# Nanobody variants against an actinomycete RidA family protein

The target is a RidA family protein from Actinomycetes. Its site is a group of loops in which acidic side chains lie alongside a small hydrophobic patch.

Target sequence: MSKTAVSTENAPKPPAKFSQAVRKGNLLQVAGQVAFDPATNEIVGDDVVGQTRQTFKNIEAVLAEAGSSLADAIMVRVYLTDTAHFAPFNEVYNELIGDAPHAARTTVYVGLPGELLVEIDVLCVVD

Starting nanobody (VHH, 121 residues): DVQLVESGGGLVQPGGSLRLSCAASGFIFSIYEMGWFRQAPGKEREFIGSISRRRGRTFYAVSEKGRFTISRDNSKNTLYLQMNSLRPEDTAVYYCAAAKGVFGMGAPIYWGQGTLVTVSS

Numbering is sequential along each chain and follows no antibody scheme. Nothing here is measured: all structures and changes in binding are computational predictions.

At the start, the binder's CDR2 meets target Asp46 and Glu115, while CDR3 lies against target Asn41, Glu42 and Ile43 and the nonpolar Pro15, Phe36, Pro113 and Leu116. Each mutant is built on and compared with the baseline, the best design so far. All swaps are in the binder.

## R53H + R54K + A107S

In CDR2, Arg53 forms a salt bridge with target Asp46, and both it and Arg54 make backbone hydrogen bonds to target Glu115. Ala107 in CDR3 rests on target Glu42. Predicted affinity rises sharply, and this mutant becomes the baseline.

His53 touches Glu115 but gives up the arginine's polar bonds, while Lys54 and Ser107 retain their predecessors' contacts. Binder Arg55 gains packing and a backbone hydrogen bond with Glu115, and Ser52 meets target Gly114. CDR2 may sit better overall, although no single swap can be credited.

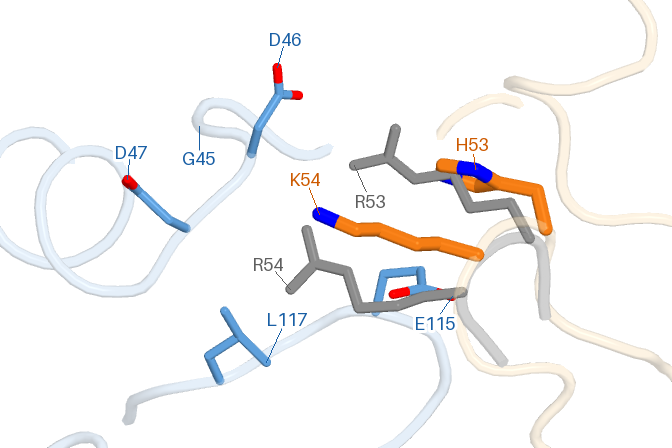
R53H and R54K, with old side chains gray, new ones orange, and target residues including Asp46, Glu115 and Leu117 blue. Throughout, dashed lines are the polar contacts of just the one model drawn; the text goes by what most predictions agree on, which may be fewer bonds.

## I31K + V102A

Ile31 in CDR1 has no persistent partner, whereas Val102 in CDR3 lies against target Pro113 and Leu116. Predicted affinity falls, and the baseline stands.

Ala102 no longer reaches Leu116, and CDR3 also loses contacts at target Pro15 and Ile43. New polar bonds, including a salt bridge from Lys100 to target Glu42, do not compensate. Reduced hydrophobic packing is a plausible cause, though the charge of Lys31 could matter without direct contact.

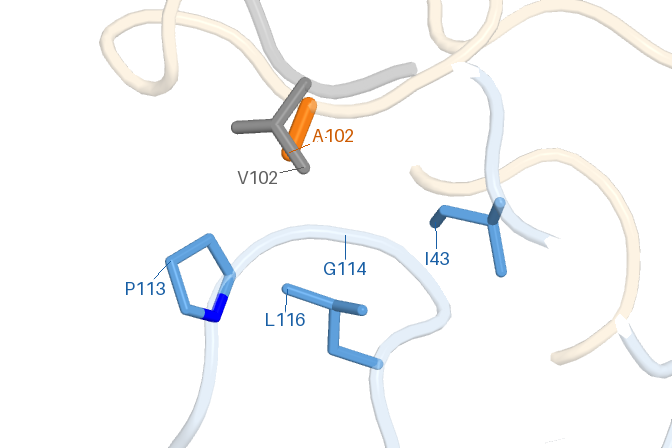
V102A beside target Ile43, Pro113, Gly114 and Leu116.

## R55S + S107T

Arg55 holds target Glu115 through a salt bridge and a backbone hydrogen bond, and leans on target Leu117. Ser107 touches target Glu42. The swaps bring a steep fall in predicted affinity and are dropped.

The mutant cannot be placed reliably on the target. Serine lacks arginine's charge and reach, which may explain the loss, but the branched Thr107 could contribute.

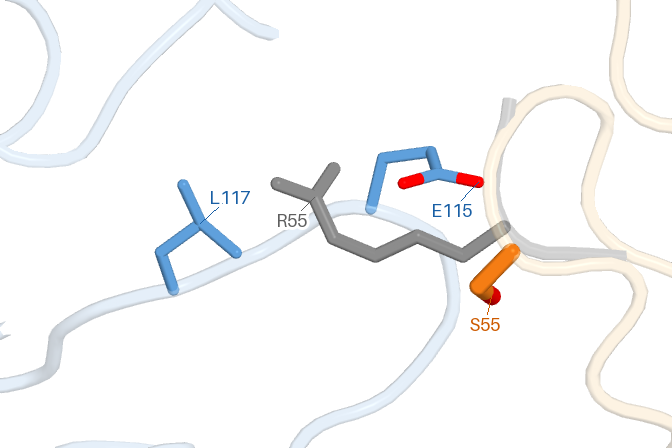
R55S with target Glu115 and Leu117.

## S52R + G104A

Ser52 in CDR2 sits against target Gly114 and hydrogen-bonds to Glu115, while Gly104 in CDR3 only grazes target Pro15. Predicted affinity falls far below the baseline, which is retained.

No dependable binding geometry emerges. Arginine may be too large for the serine's space, and alanine may restrict a loop conformation that glycine allows.

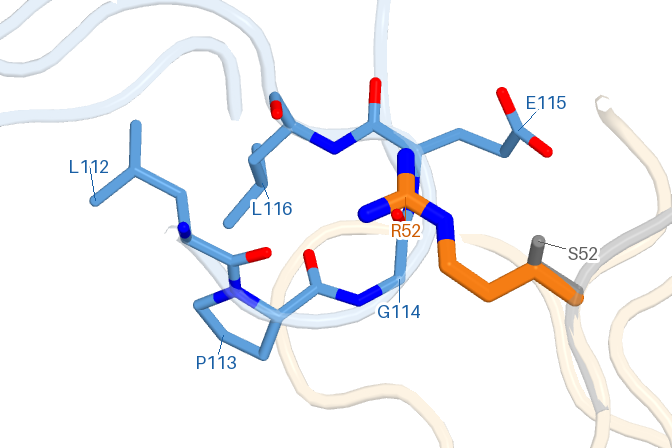
S52R, laid onto the baseline's pose, near target Pro113, Gly114 and Glu115.

## E33D

Glu33 in CDR1 places its negative charge near target Glu115. With the side chain shortened, predicted affinity is essentially unchanged, and the baseline keeps Glu33.

Asp33 remains close to the same carboxylate, so the two acids probably present much the same environment to the target.

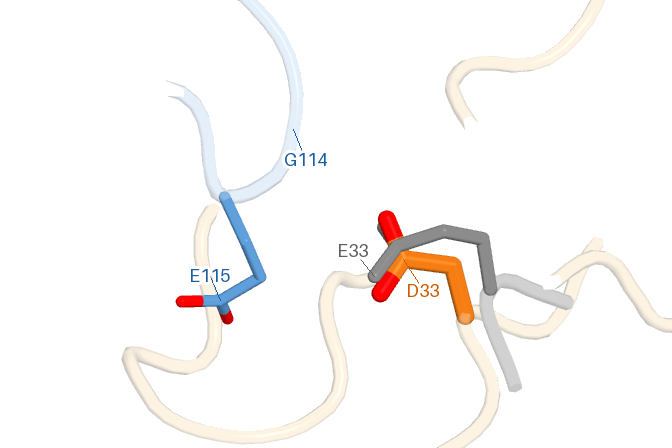
E33D next to target Gly114 and Glu115.

## H53N + K100Y

His53 rests against target Glu115. Lys100 in CDR3 lies along target Glu42 and shares a main-chain hydrogen bond with target Ile43. A large fall in predicted affinity follows, and neither swap is kept.

The modelled complex is too uncertain to assign contacts. Replacing a flexible cation with an aromatic ring beside Glu42 may be costly, but its effect cannot be separated from that of Asn53.

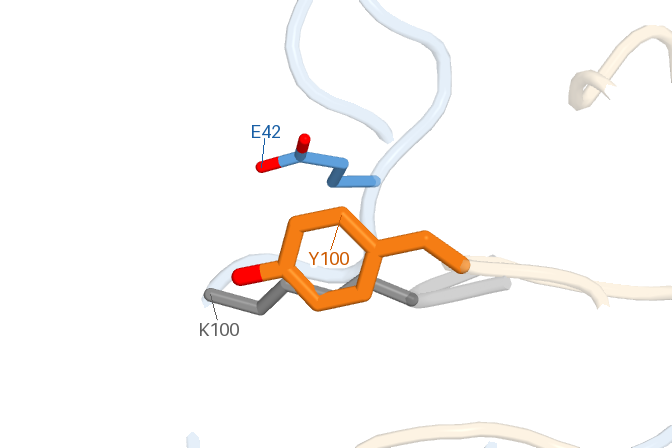
K100Y beside target Glu42.

## I31D + E33D

Both swaps are in CDR1, where Ile31 makes no lasting contact and Glu33 neighbors target Glu115. Predicted affinity rises, and the pair enters the baseline.

Asp31 has no steady partner either, and Asp33 stays near Glu115. Elsewhere, Lys54 gains a hydrogen bond to the backbone of target Asp46, and Ser107 reaches target Asn41. Because E33D alone is neutral, the gain points to I31D, at least alongside Asp33, perhaps through an indirect effect on loop position.

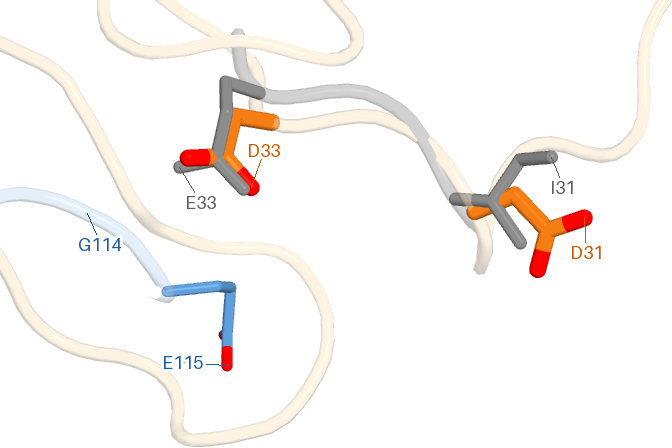
I31D and E33D with target Gly114 and Glu115.

## S52H + K54T + K100H

Ser52 contacts target Gly114 and Glu115, Lys54 hydrogen-bonds to target Asp46 and Glu115, and Lys100 meets target Glu42 and Ile43. Predicted affinity falls heavily, leaving the baseline in place.

How this mutant would dock is unresolved. Crowding at position 52 and the removal of two positive charges facing an acidic site are both plausible causes.

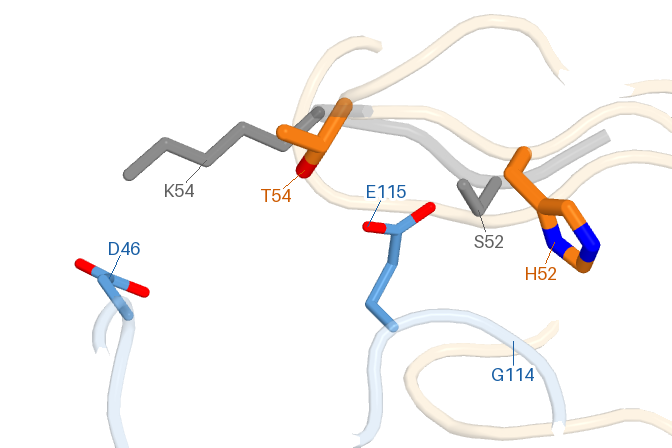
S52H and K54T near target Asp46, Gly114 and Glu115.

## S52N + K54Y + M105L

Ser52 and Lys54 both bond to target Glu115. Met105 in CDR3 covers target Pro15 and Phe36, and its backbone bonds to target Asn41. For this combination predicted affinity falls sharply, and it is set aside.

There is no trustworthy pose to interpret. The bulkier CDR2 residues may disturb the fit around Glu115, or branched leucine may suit the hydrophobic patch less well than flexible methionine.

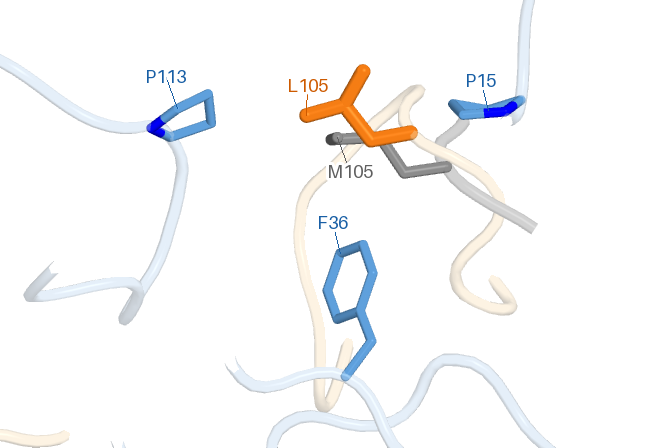
M105L with target Pro15, Phe36 and Pro113.

## H53R

His53 lies against target Glu115 and, in the present baseline, bonds to it through the backbone. Restoring the starting arginine makes predicted affinity rise, and Arg53 is carried forward.

The contacts are unchanged and do not explain the gain, though a full positive charge may suit the acidic surroundings. The result suggests that the first mutant improves despite R53H.

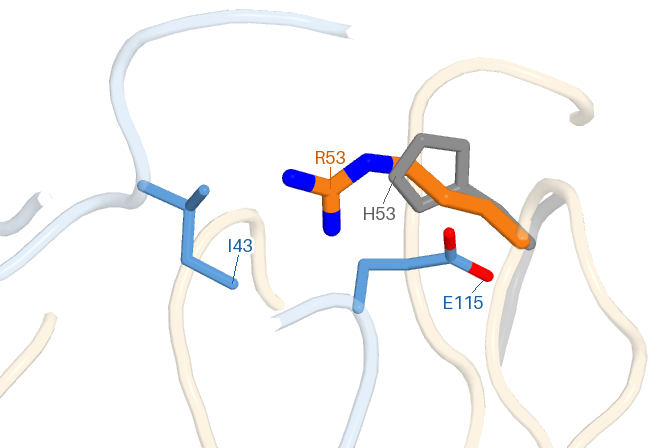
H53R beside target Ile43 and Glu115.

## D33K + G56N

Asp33 sits near the like-charged target Glu115, which Gly56 in CDR2 only brushes. Predicted affinity falls by a wide margin, and the baseline is unchanged.

Although the charge reversal looks complementary, no convincing complex is predicted. Lys33 might repel the binder's own basic CDR2, or that loop might need glycine's flexibility at position 56.

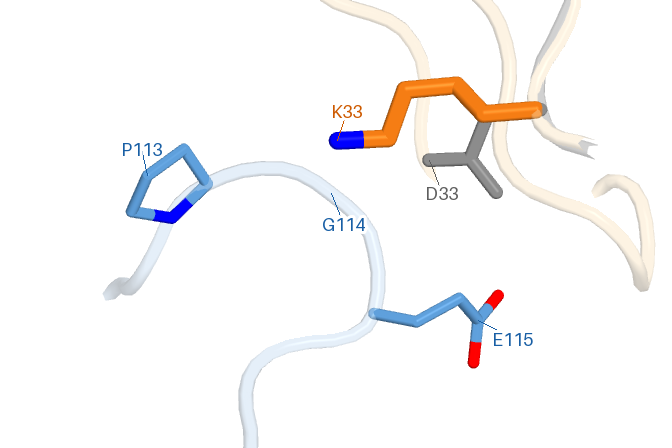
D33K, superimposed on the baseline's pose, with target Pro113, Gly114 and Glu115.

## D33T

This swap replaces the acid near target Glu115 with a neutral, branched residue. The result is a large fall in predicted affinity, so Asp33 stays.

Thr33 scarcely reaches Glu115, and binder Ser52 and Lys54 lose their hydrogen bonds to it. A salt bridge from Arg53 to target Asp46 and contact between Met105 and target Pro113 appear but do not make up the difference. An acid at position 33 may help organize CDR2, which would also fit the similar behavior of Glu33 and Asp33.

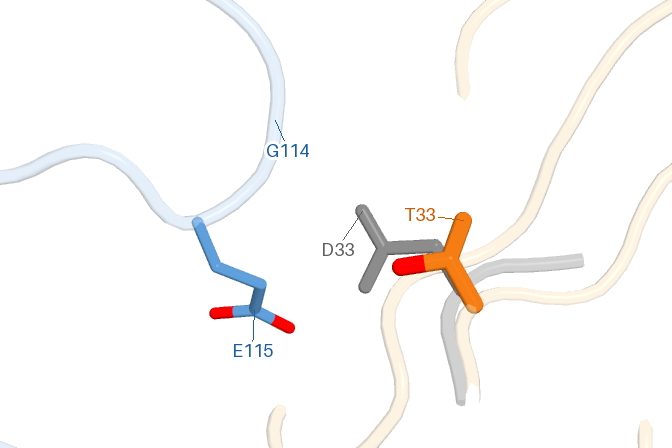
D33T near target Gly114 and Glu115.

## R53K + M105Y

Arg53 engages target Glu115, and Met105 lies over target Pro15 and Phe36. Predicted affinity falls steeply, and both swaps are discarded.

Lys53 preserves the arginine's contacts, and Tyr105 adds target Pro113. However, Lys100 loses its main-chain bond to target Ile43, and Ser107 leaves target Asn41 and Glu42. The larger ring may displace CDR3, although an effect of Lys53 is not excluded.

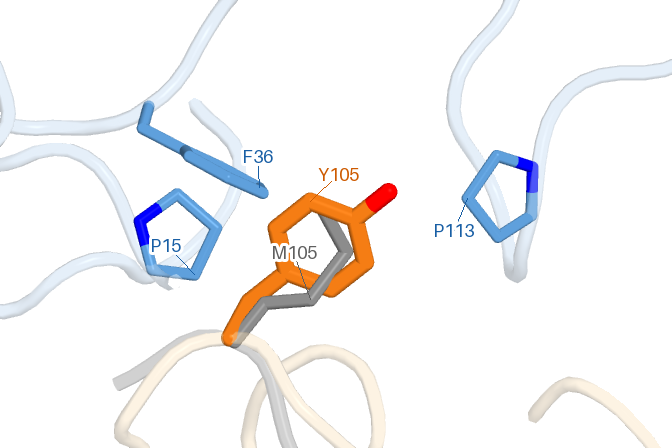
M105Y among target Pro15, Phe36 and Pro113.

## R53M + K100M

Methionine replaces both Arg53, at target Glu115, and Lys100, at target Glu42 and Ile43. The baseline holds, as predicted affinity falls greatly.

Both methionines still lie against their glutamates, but the main-chain bond to Ile43 disappears, as does the contact of Ser107 with target Asn41. Side-chain length without positive charge is apparently insufficient at one or both positions.

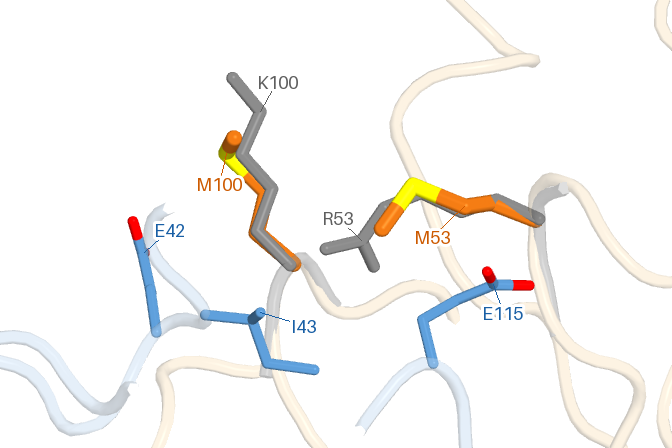
R53M and K100M with target Glu42, Ile43 and Glu115.

## R53Y + K54R + K100R

Arg53 and Lys54 make backbone hydrogen bonds to target Glu115, while Lys100 meets target Glu42 and Ile43. Predicted affinity falls far, and the mutant is not adopted.

Tyr53 keeps the Glu115 contacts, and Arg54 gains a salt bridge with target Asp46. Yet Arg100 lacks the Ile43 bond, Arg55 loses its packing against target Glu115 and Leu117, and Arg57 loses a hydrogen bond to target Thr81. Disturbance of both loops probably outweighs the new ion pair.

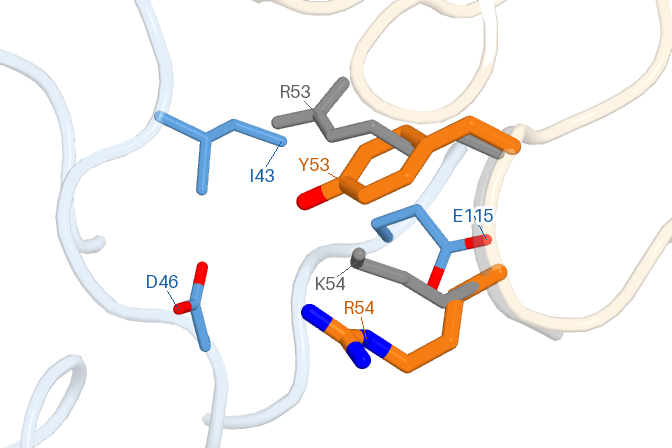
R53Y and K54R near target Ile43, Asp46 and Glu115.

## I31D + E33D + R54K + A107S

The best design overall is the baseline reached with H53R. It differs from the start by these four swaps and has much higher predicted affinity, with a confidently modelled interface.

Final sequence: DVQLVESGGGLVQPGGSLRLSCAASGFIFSDYDMGWFRQAPGKEREFIGSISRKRGRTFYAVSEKGRFTISRDNSKNTLYLQMNSLRPEDTAVYYCAAAKGVFGMGSPIYWGQGTLVTVSS

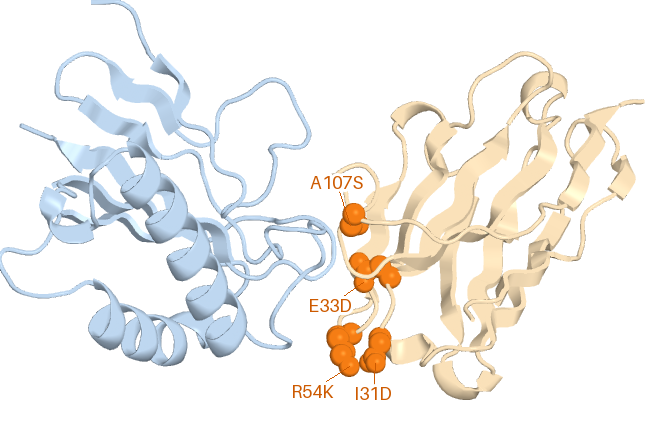
The whole final complex, with the target pale blue, the binder pale orange and side chains that differ from the start as orange spheres.

The predictions favor a basic CDR2 gathered around target Glu115. Small, polar Ser52 and the backbones of Arg53, Lys54 and Arg55 hydrogen-bond to it, Arg55 adds a salt bridge, and Arg57 bonds to target Thr81 and the backbone of target Gly114 and Leu116. Arginine is preferred to histidine at position 53. In CDR1, the predictions favor Asp31, despite its lack of steady contact, and an acid at position 33, despite the nearby like charge.

In CDR3, the favored arrangement places Lys100 along target Glu42 and Ile43, hydrophobic Val102 and Met105 on the nonpolar patch, and compact Ser107 and Pro108 against the target loop from Thr40 to Glu42.

The clearest change to avoid is loss of the acid at binder position 33. Enlarging Ser52, shortening Arg55 or Val102, and replacing Lys100, Met105, Gly56 or Gly104 also accompany lower predicted affinity, although each is seen only with other swaps. An added salt bridge is no assurance of a predicted gain when hydrogen bonds to target Glu115 or Ile43 are lost.